Substitutions in a minibinder against a DUF1795 domain-containing protein

The binder covers a surface of this Micromonosporaceae protein made up of one side of a helix, the neighbouring strands and several loops. The starting design, 71 residues long, has two helices joined by a long loop. All structures and outcomes described here are computed, not measured.

Target sequence: MCKRTDLRPLAELSLTVARTDPKPPLGQPGAACLFEMRTKDGHEANLRVEAATPASEQEARLLYRATAQVTVMTPAGVITGVGDEAEAYTRRSEPGFKYAEYMVRARTGNLVMKVWLAVGGASYAATETLAPKALTLLKATQAAVPTV

Starting design: MSREERAERKLEKLAKKLLKRARKYLESQGFDIDTGKLPGPNGPKIFIRYQRLINEAWDEIEAELSKEFRR

Here is the predicted structure of the unmutated complex.
């Protein structure tokens, strides 16, 4: 996943990758990568891309449903035209700086994906800035992952 | 009970446990989940650890799903 993820959609944010953390799937074929990044001003930014390919669409539906509950982020609506089903989430917090999060989850057949993008700063990054970038990353990565 | 129903029940229980664990970590560090504020100088470190717990929870759910269907 770390080598598959095209970071060019993030170019406008001027993020520098400080560290990547590739994580092999646990018991399922899939991939994930956490990108630890810094803004130009030295604040934290993070991107996680995760893909799972359960053996069937039935299993993928279960995974998608179960993972909907594992977040403190606020639901931001259903997304149409992205996979077979997709939902967005947002959150704003202050862990010593303003931290804006956007997450999209999508299922297409037996492929379940998550893109979580978070940017720190002196002010909250706008959802209108984060959402298009997360969606572009999800669509590009989805096209690169085999499905059944 | 079908394999799907058994798996769904187990995954929901696991998801609730993993969320509770992550929330407890934040609360133990003084994070107010409702206001989004974290007092003190260690905010960035605490929040990074919390985010890793949430991201790891997805991996644990996927692993449990695999165990339920791998028979």
């Amino acid at each position: 996943m770390c080598k598959r993820t095209d970071l060019r959609p993030l170019a406008e944010l001027s993020l520098t990758v400080a560290r990547t953390d590739p994580k092999p799937p646990l018991g399922q074929p899939g991939a994930a990568c956490l990108f630890e990044m810094r803004t130009k001003d030295g604040h934290e930014a993070n991107l996680r891309v995760e893909a799972a390919t359960p053996a069937s669409e039935q299993e993928a539906r279960l995974l998608y449903r179960a993972t909907a509950q594992v977040t403190v982020m606020t639901p931001a609506g259903v997304i149409t035209g992205v996979g077979d089903e997709a939902e967005a989430y947002t959150r704003r917090s202050e862990p010593g700086f303003k931290y804006a999060e956007y997450m999209v989850r999508a299922r297409t057949g037996n492929l379940v994906m998550k893109v979580w993008l978070a940017v720190g700063g002196a002010s909250y990054a706008a959802t209108e800035t984060l959402a298009p970038k997360a969606l572009t990353l999800l669509k590009a990565t989805q096209a690169a992952v085999p499905t059944v | 009970m079908s394999r799907e129903e058994r798996a769904e029940r187990k995954l929901e229980k696991l998801a609730k446990k993993l969320l509770k664990r992550a929330r407890k970590y934040l609360e133990s560090q003084g994070f107010d989940i409702d206001t989004g504020k974290l007092p003190g100088p260690n905010g960035p470190k605490i929040f990074i650890r919390y985010q890793r717990l949430i991201n790891e929870a997805w991996d644990e759910i996927e692993a449990e799903l695999s165990k339920e269907f791998r028979r």

Substitutions are always in the binder, and each candidate is compared with the parent, the best design up to that point.

1. The first candidate combines E12N, at a first-helix site with no steady contact, and W58E, replacing a second-helix tryptophan that lies against target E50, T67, R105 and K114. The pair is predicted to stabilize the complex and becomes the parent. N12 hydrogen-bonds to target Q69, while E58 keeps the T67 contact and forms a salt bridge with K114. These polar partnerships may outweigh the lost ring and the nearby negative charge of target E50.

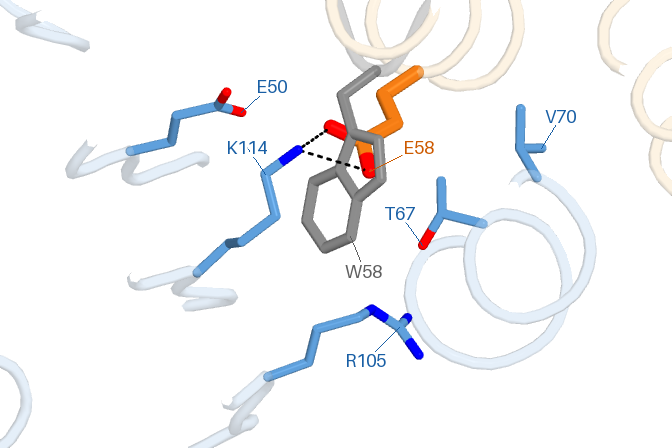
W58E with target E50, T67, R105 and K114; in close-ups the old side chain is gray, the new one orange and the target's residues blue. Each close-up shows one of several predicted models, with close polar atoms joined by dashes; the discussion ignores those that don't recur across predictions.

2. L26P changes a first-helix residue with no lasting target contact, and Y50W replaces a tyrosine that rests on target V72 and hydrogen-bonds to its backbone. The calculation disfavors this candidate. W50 still meets V72 but loses the bond, and binder L11, L19 and R23 each give up a contact. Proline may distort the first helix, although the missing hydroxyl could also matter.

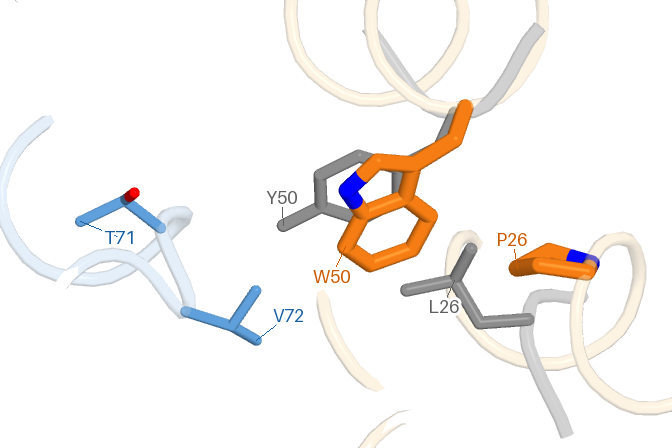
Y50W and L26P, with target T71 and V72.

3. E58N, I61L and L65R all fall in the second helix. E58 pairs with target K114, I61 touches L63 and T67, and L65 sits against E59, L62 and L63. The result is a large predicted loss. No reliable pose emerges, so new contacts cannot be described. Removing a salt bridge while putting a charge against two leucines is a plausible cause.

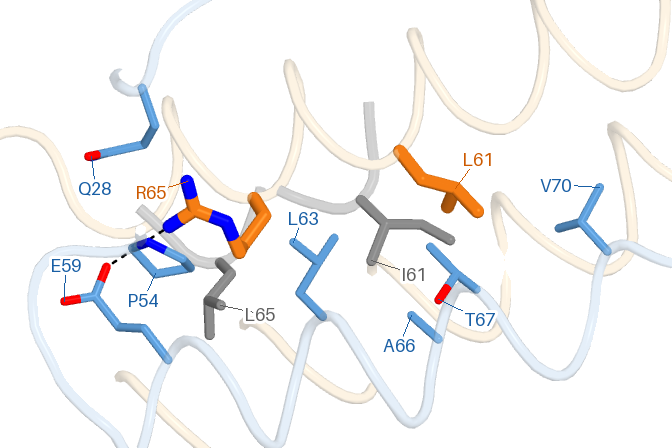
L65R and I61L, with target E59, L63, A66 and T67.

4. N55S shortens a residue that hydrogen-bonds to target E50 and K114, and I61E puts an acid where isoleucine meets L63 and T67. Predicted binding is essentially unchanged, and the parent stays. S55 bonds to target R48 and E50, and E61 retains only T67. One polar network seems to stand in for another.

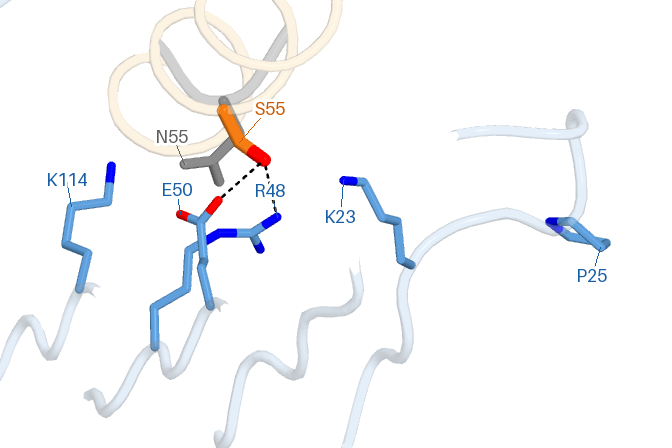
N55S, with target R48, E50 and K114.

5. F31Y alters a loop residue lying against target R91, and G43I adds a side chain where the second helix only grazes target P95. The model finds little difference, and neither is kept. Y31 adds a hydrogen bond to R91 and I43 settles against P95, but binder R23 leaves target V72, which may offset these additions.

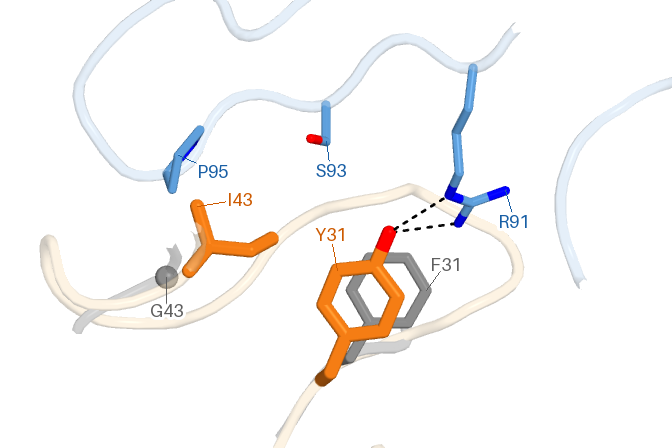
F31Y and G43I, with target R91, S93 and P95.

6. E8D shortens a residue touching target L62, while F69D removes a ring that covers target Q58, E59 and L62. This candidate is less likely to bind, by the model. D8 gains a salt bridge with target R65, but D69 touches only E59, an acid like itself. Repulsion and reduced coverage of the target helix probably outweigh the new bridge.

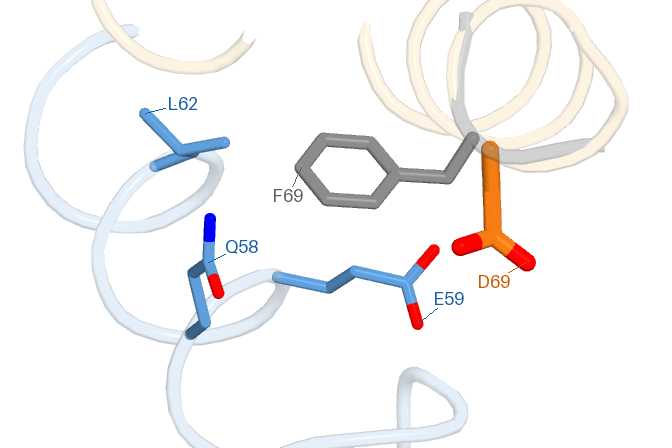
F69D, with target Q58, E59 and L62.

7. Here K16N, L19F and E62Q come together. K16 brushes target Q69, L19 contacts V70 and T71, and E62 contacts L63. The calculation rates the candidate level with the parent, which is retained. F19 shifts to target T67 and V70, Q62 bonds to the backbone of P29, and N16 has no steady partner. Hydrogen bonds to target Q69 and R91 disappear, so the changes may cancel.

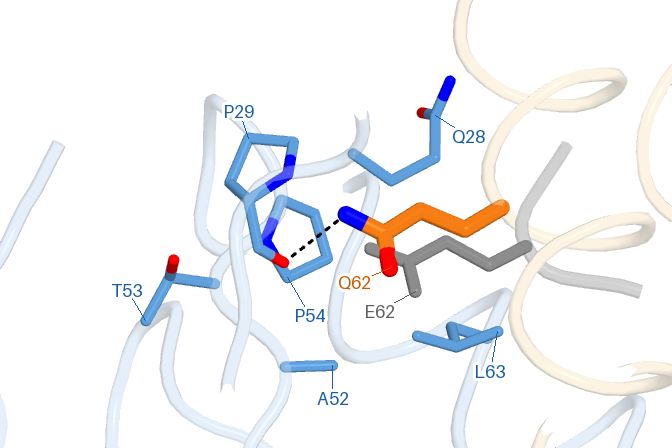
E62Q, with target Q28, P29 and L63.

8. F47K replaces a second-helix ring that lies against target S93 and Y99, and E58Q neutralizes the partner of target K114. Together they are predicted to destabilize the complex. K47 pairs with target E101 but also approaches the positive R91, and Q58 keeps only T67. The lost ring, the repulsion and the broken salt bridge could each contribute.

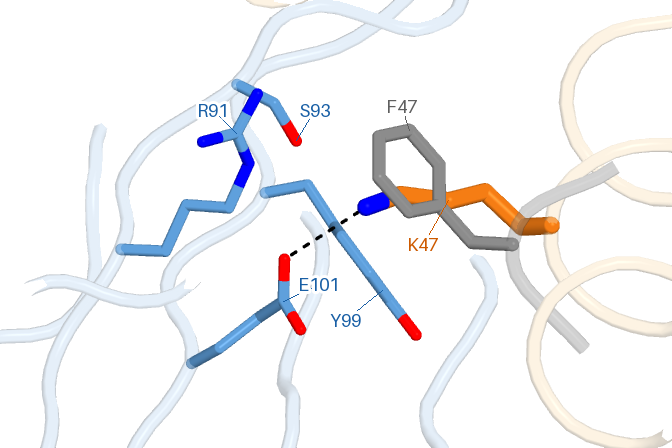
F47K, with target R91, S93, Y99 and E101.

9. The next substitutions are E4K, Q51L and F69M. E4 hydrogen-bonds to target Q58 and touches L62, Q51 rests on W116, and F69 spans Q58, E59 and L62. A predicted loss follows. L51 keeps its contact, M69 reaches only E59, and K4 gives up the hydrogen bond and sits near target R65. Those like charges are one possible explanation.

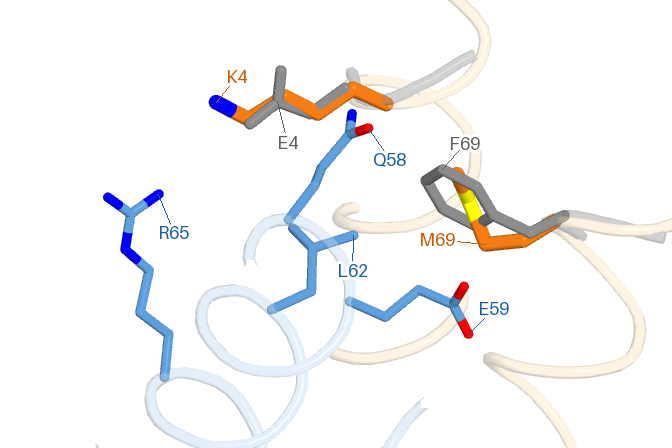
E4K and F69M, with target Q58, E59, L62 and R65.

10. P44A, F47Y and N55V run along the second helix. P44 contacts target E44, P95 and F97, F47 contacts S93 and Y99, and N55 bonds to E50 and K114. The calculation favors this candidate, making it the new parent. Y47 keeps a ring against target Y99, reaches W116 and hydrogen-bonds to E101. A44 loses P95, and V55 simply leans on R48. Tyrosine may suit this site by engaging an acid without bringing a positive charge near target R91, though its effect is not isolated.

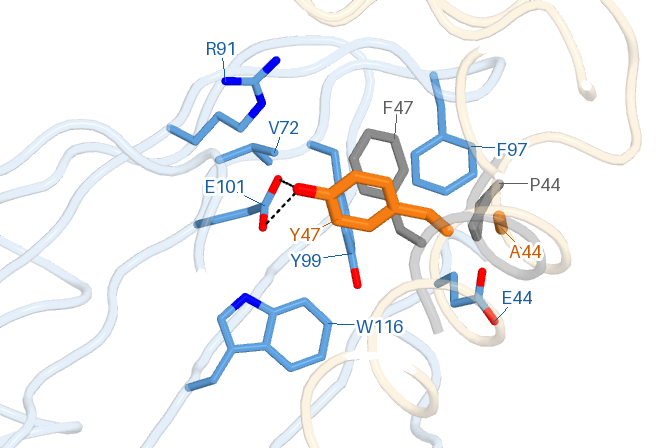
F47Y and P44A, with target E44, F97, Y99, E101 and W116.

11. A44P restores proline where alanine touches target E44 and F97, and F69M again replaces the ring over target Q58, E59 and L62. Computed binding hardly moves, so the parent stands. P44 recovers target P95 but leaves E44, while M69 contacts only E59. A small benefit at one site could be masking a small cost at the other.

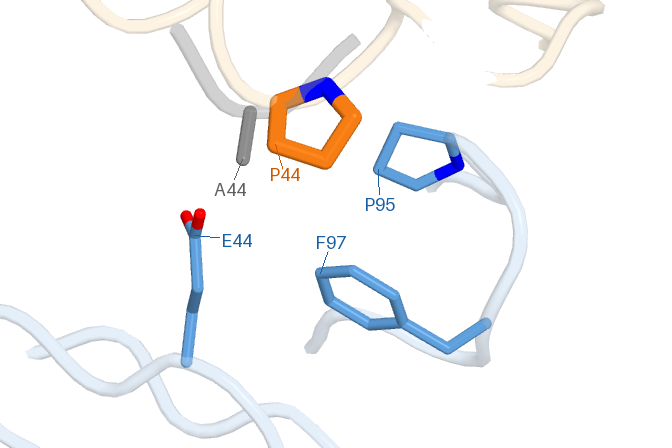
A44P, with target E44, P95 and F97.

12. F69M, at the same site on the target helix, is now paired with I48Q, which replaces an isoleucine touching target L34, N46 and W116. By the model, this candidate is more likely to bind, and both substitutions are carried forward. Q48 hydrogen-bonds to target E44, and M69 again meets only E59. Since F69M also appears in candidates that do not improve, the amide's pairing with an acid is the likelier source of the gain.

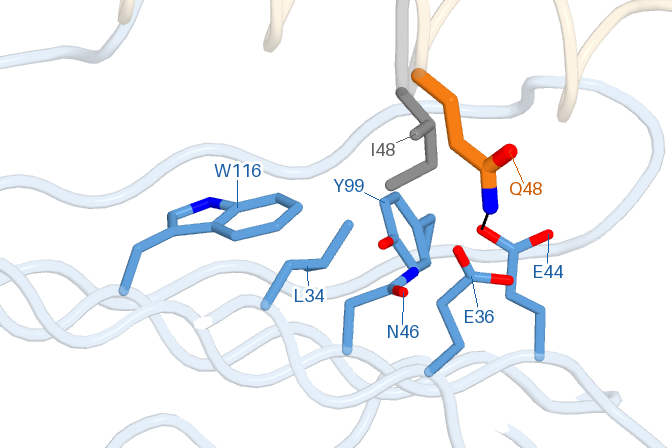
I48Q, with target L34, E44, N46 and W116.

13. T35E changes a loop residue that skims target R92, Y50M removes the ring and hydroxyl that engage target V72, and E58Q removes the charge facing K114. The calculation strongly disfavors the combination. E35 finds no steady partner, M50 touches V72 without bonding to it, and Q58 offers K114 a hydrogen bond in place of a salt bridge. Binder L19 also leaves target V70 and T71, and binder L38 loses its backbone bond with target E94. Several anchors appear to loosen at once.

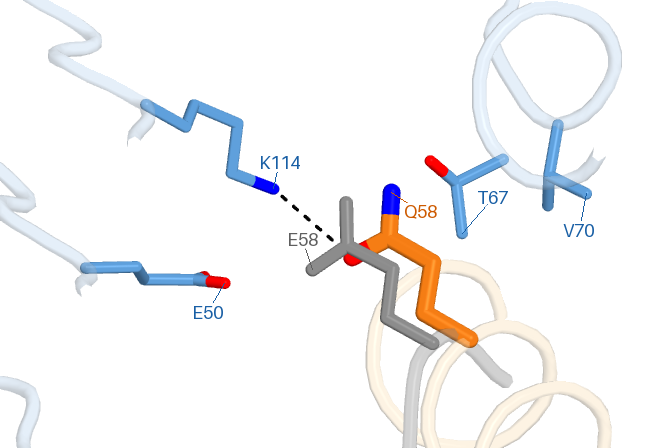
E58Q, with target E50, T67, V70 and K114.

14. L11M replaces a leucine lying against target L62 and A66, and K37Y alters a loop residue in slight contact with target E94. The prediction is neutral, and neither is adopted. M11 only brushes A66, Y37 lies against E94, and binder Q48 loses its bond to target E44. Added loop contact may compensate for the losses.

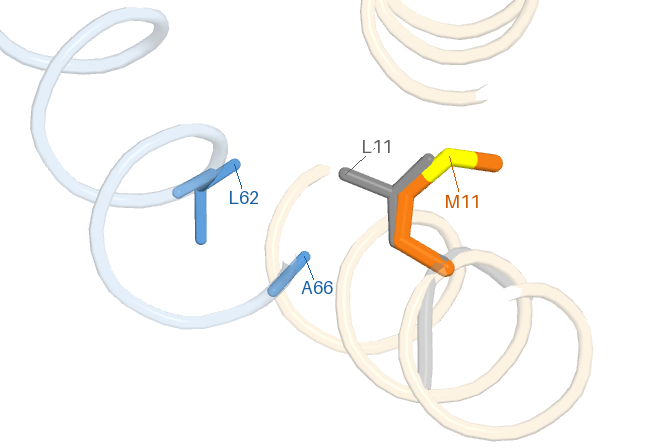
L11M, with target L62 and A66.

15. R52M changes a second-helix residue that has no steady contact in the parent, and L65W enlarges the leucine set against target E59, L62 and L63. The candidate is far less likely to bind, by the model, which cannot place it with confidence. Tryptophan may be too bulky for this site, as arginine may have been in candidate 3, but neither is tested alone.

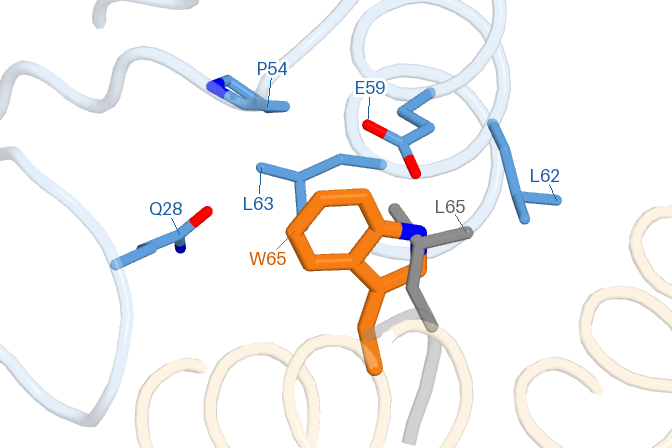
L65W, with target E59, L62 and L63.

16. G43A, A44P and S66N affect both ends of the second helix. G43 grazes target P95, A44 touches F97, and S66 has no lasting partner. The outcome is a predicted gain, and all three are kept. A43 and P44 both rest against target P95, P44 retains F97, and N66 just reaches E59, although binder Y50 loses its bond to the V72 backbone. Closer nonpolar contact with the loop and a stiffer start to the helix may explain the result. A44P brings no gain in candidate 11, so its companions may matter.

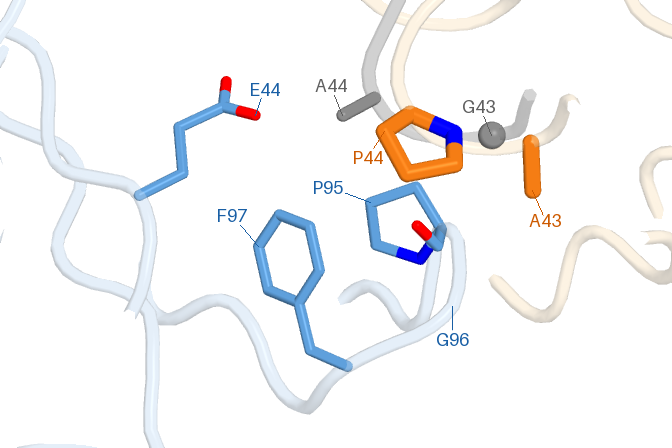
A44P and G43A, with target E44, P95, G96 and F97.

Candidate 16 is the best design overall. It has a confidently modelled interface and is predicted to be far more likely to bind than the start. It carries E12N, G43A, F47Y, I48Q, N55V, W58E, S66N and F69M, with position 44 back at proline.

Final design: MSREERAERKLNKLAKKLLKRARKYLESQGFDIDTGKLPGPNAPKIYQRYQRLIVEAEDEIEAELNKEMRR

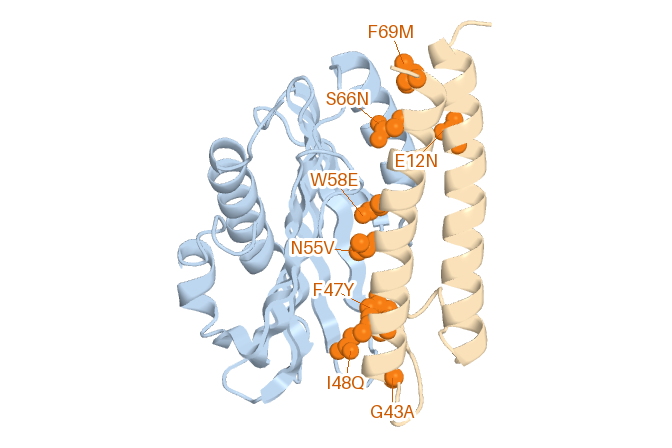
The whole final complex, with the target pale blue, the binder pale orange and side chains that differ from the start as orange spheres.

The predictions favor a binder that covers this target's nonpolar patches and gives the polar groups between them suitable partners, although substitutions made together leave individual credit uncertain. Binder L11 and L65 cover the target helix around L62, while L19 and Y50 meet the loop from V70 to V72. Alanine at 43 and proline at 44 fit against the target's P95 loop, and the backbones of binder residues 33, 36 and 38 bond to target R91 and E94. The favored polar side chains are tyrosine at 47 for target E101, glutamine at 48 for E44, glutamate at 58 for K114 and asparagine at 12 for Q69. Position 55 appears more tolerant, accepting asparagine, serine or valine.

Changes to avoid, on the same computed evidence, are a bulky or charged residue at 65, neutralizing E58, replacing Y50 and placing proline within the first helix. Like charges also accompany predicted losses, with lysine at 4 or 47 near a target arginine and aspartate at 69 near target E59.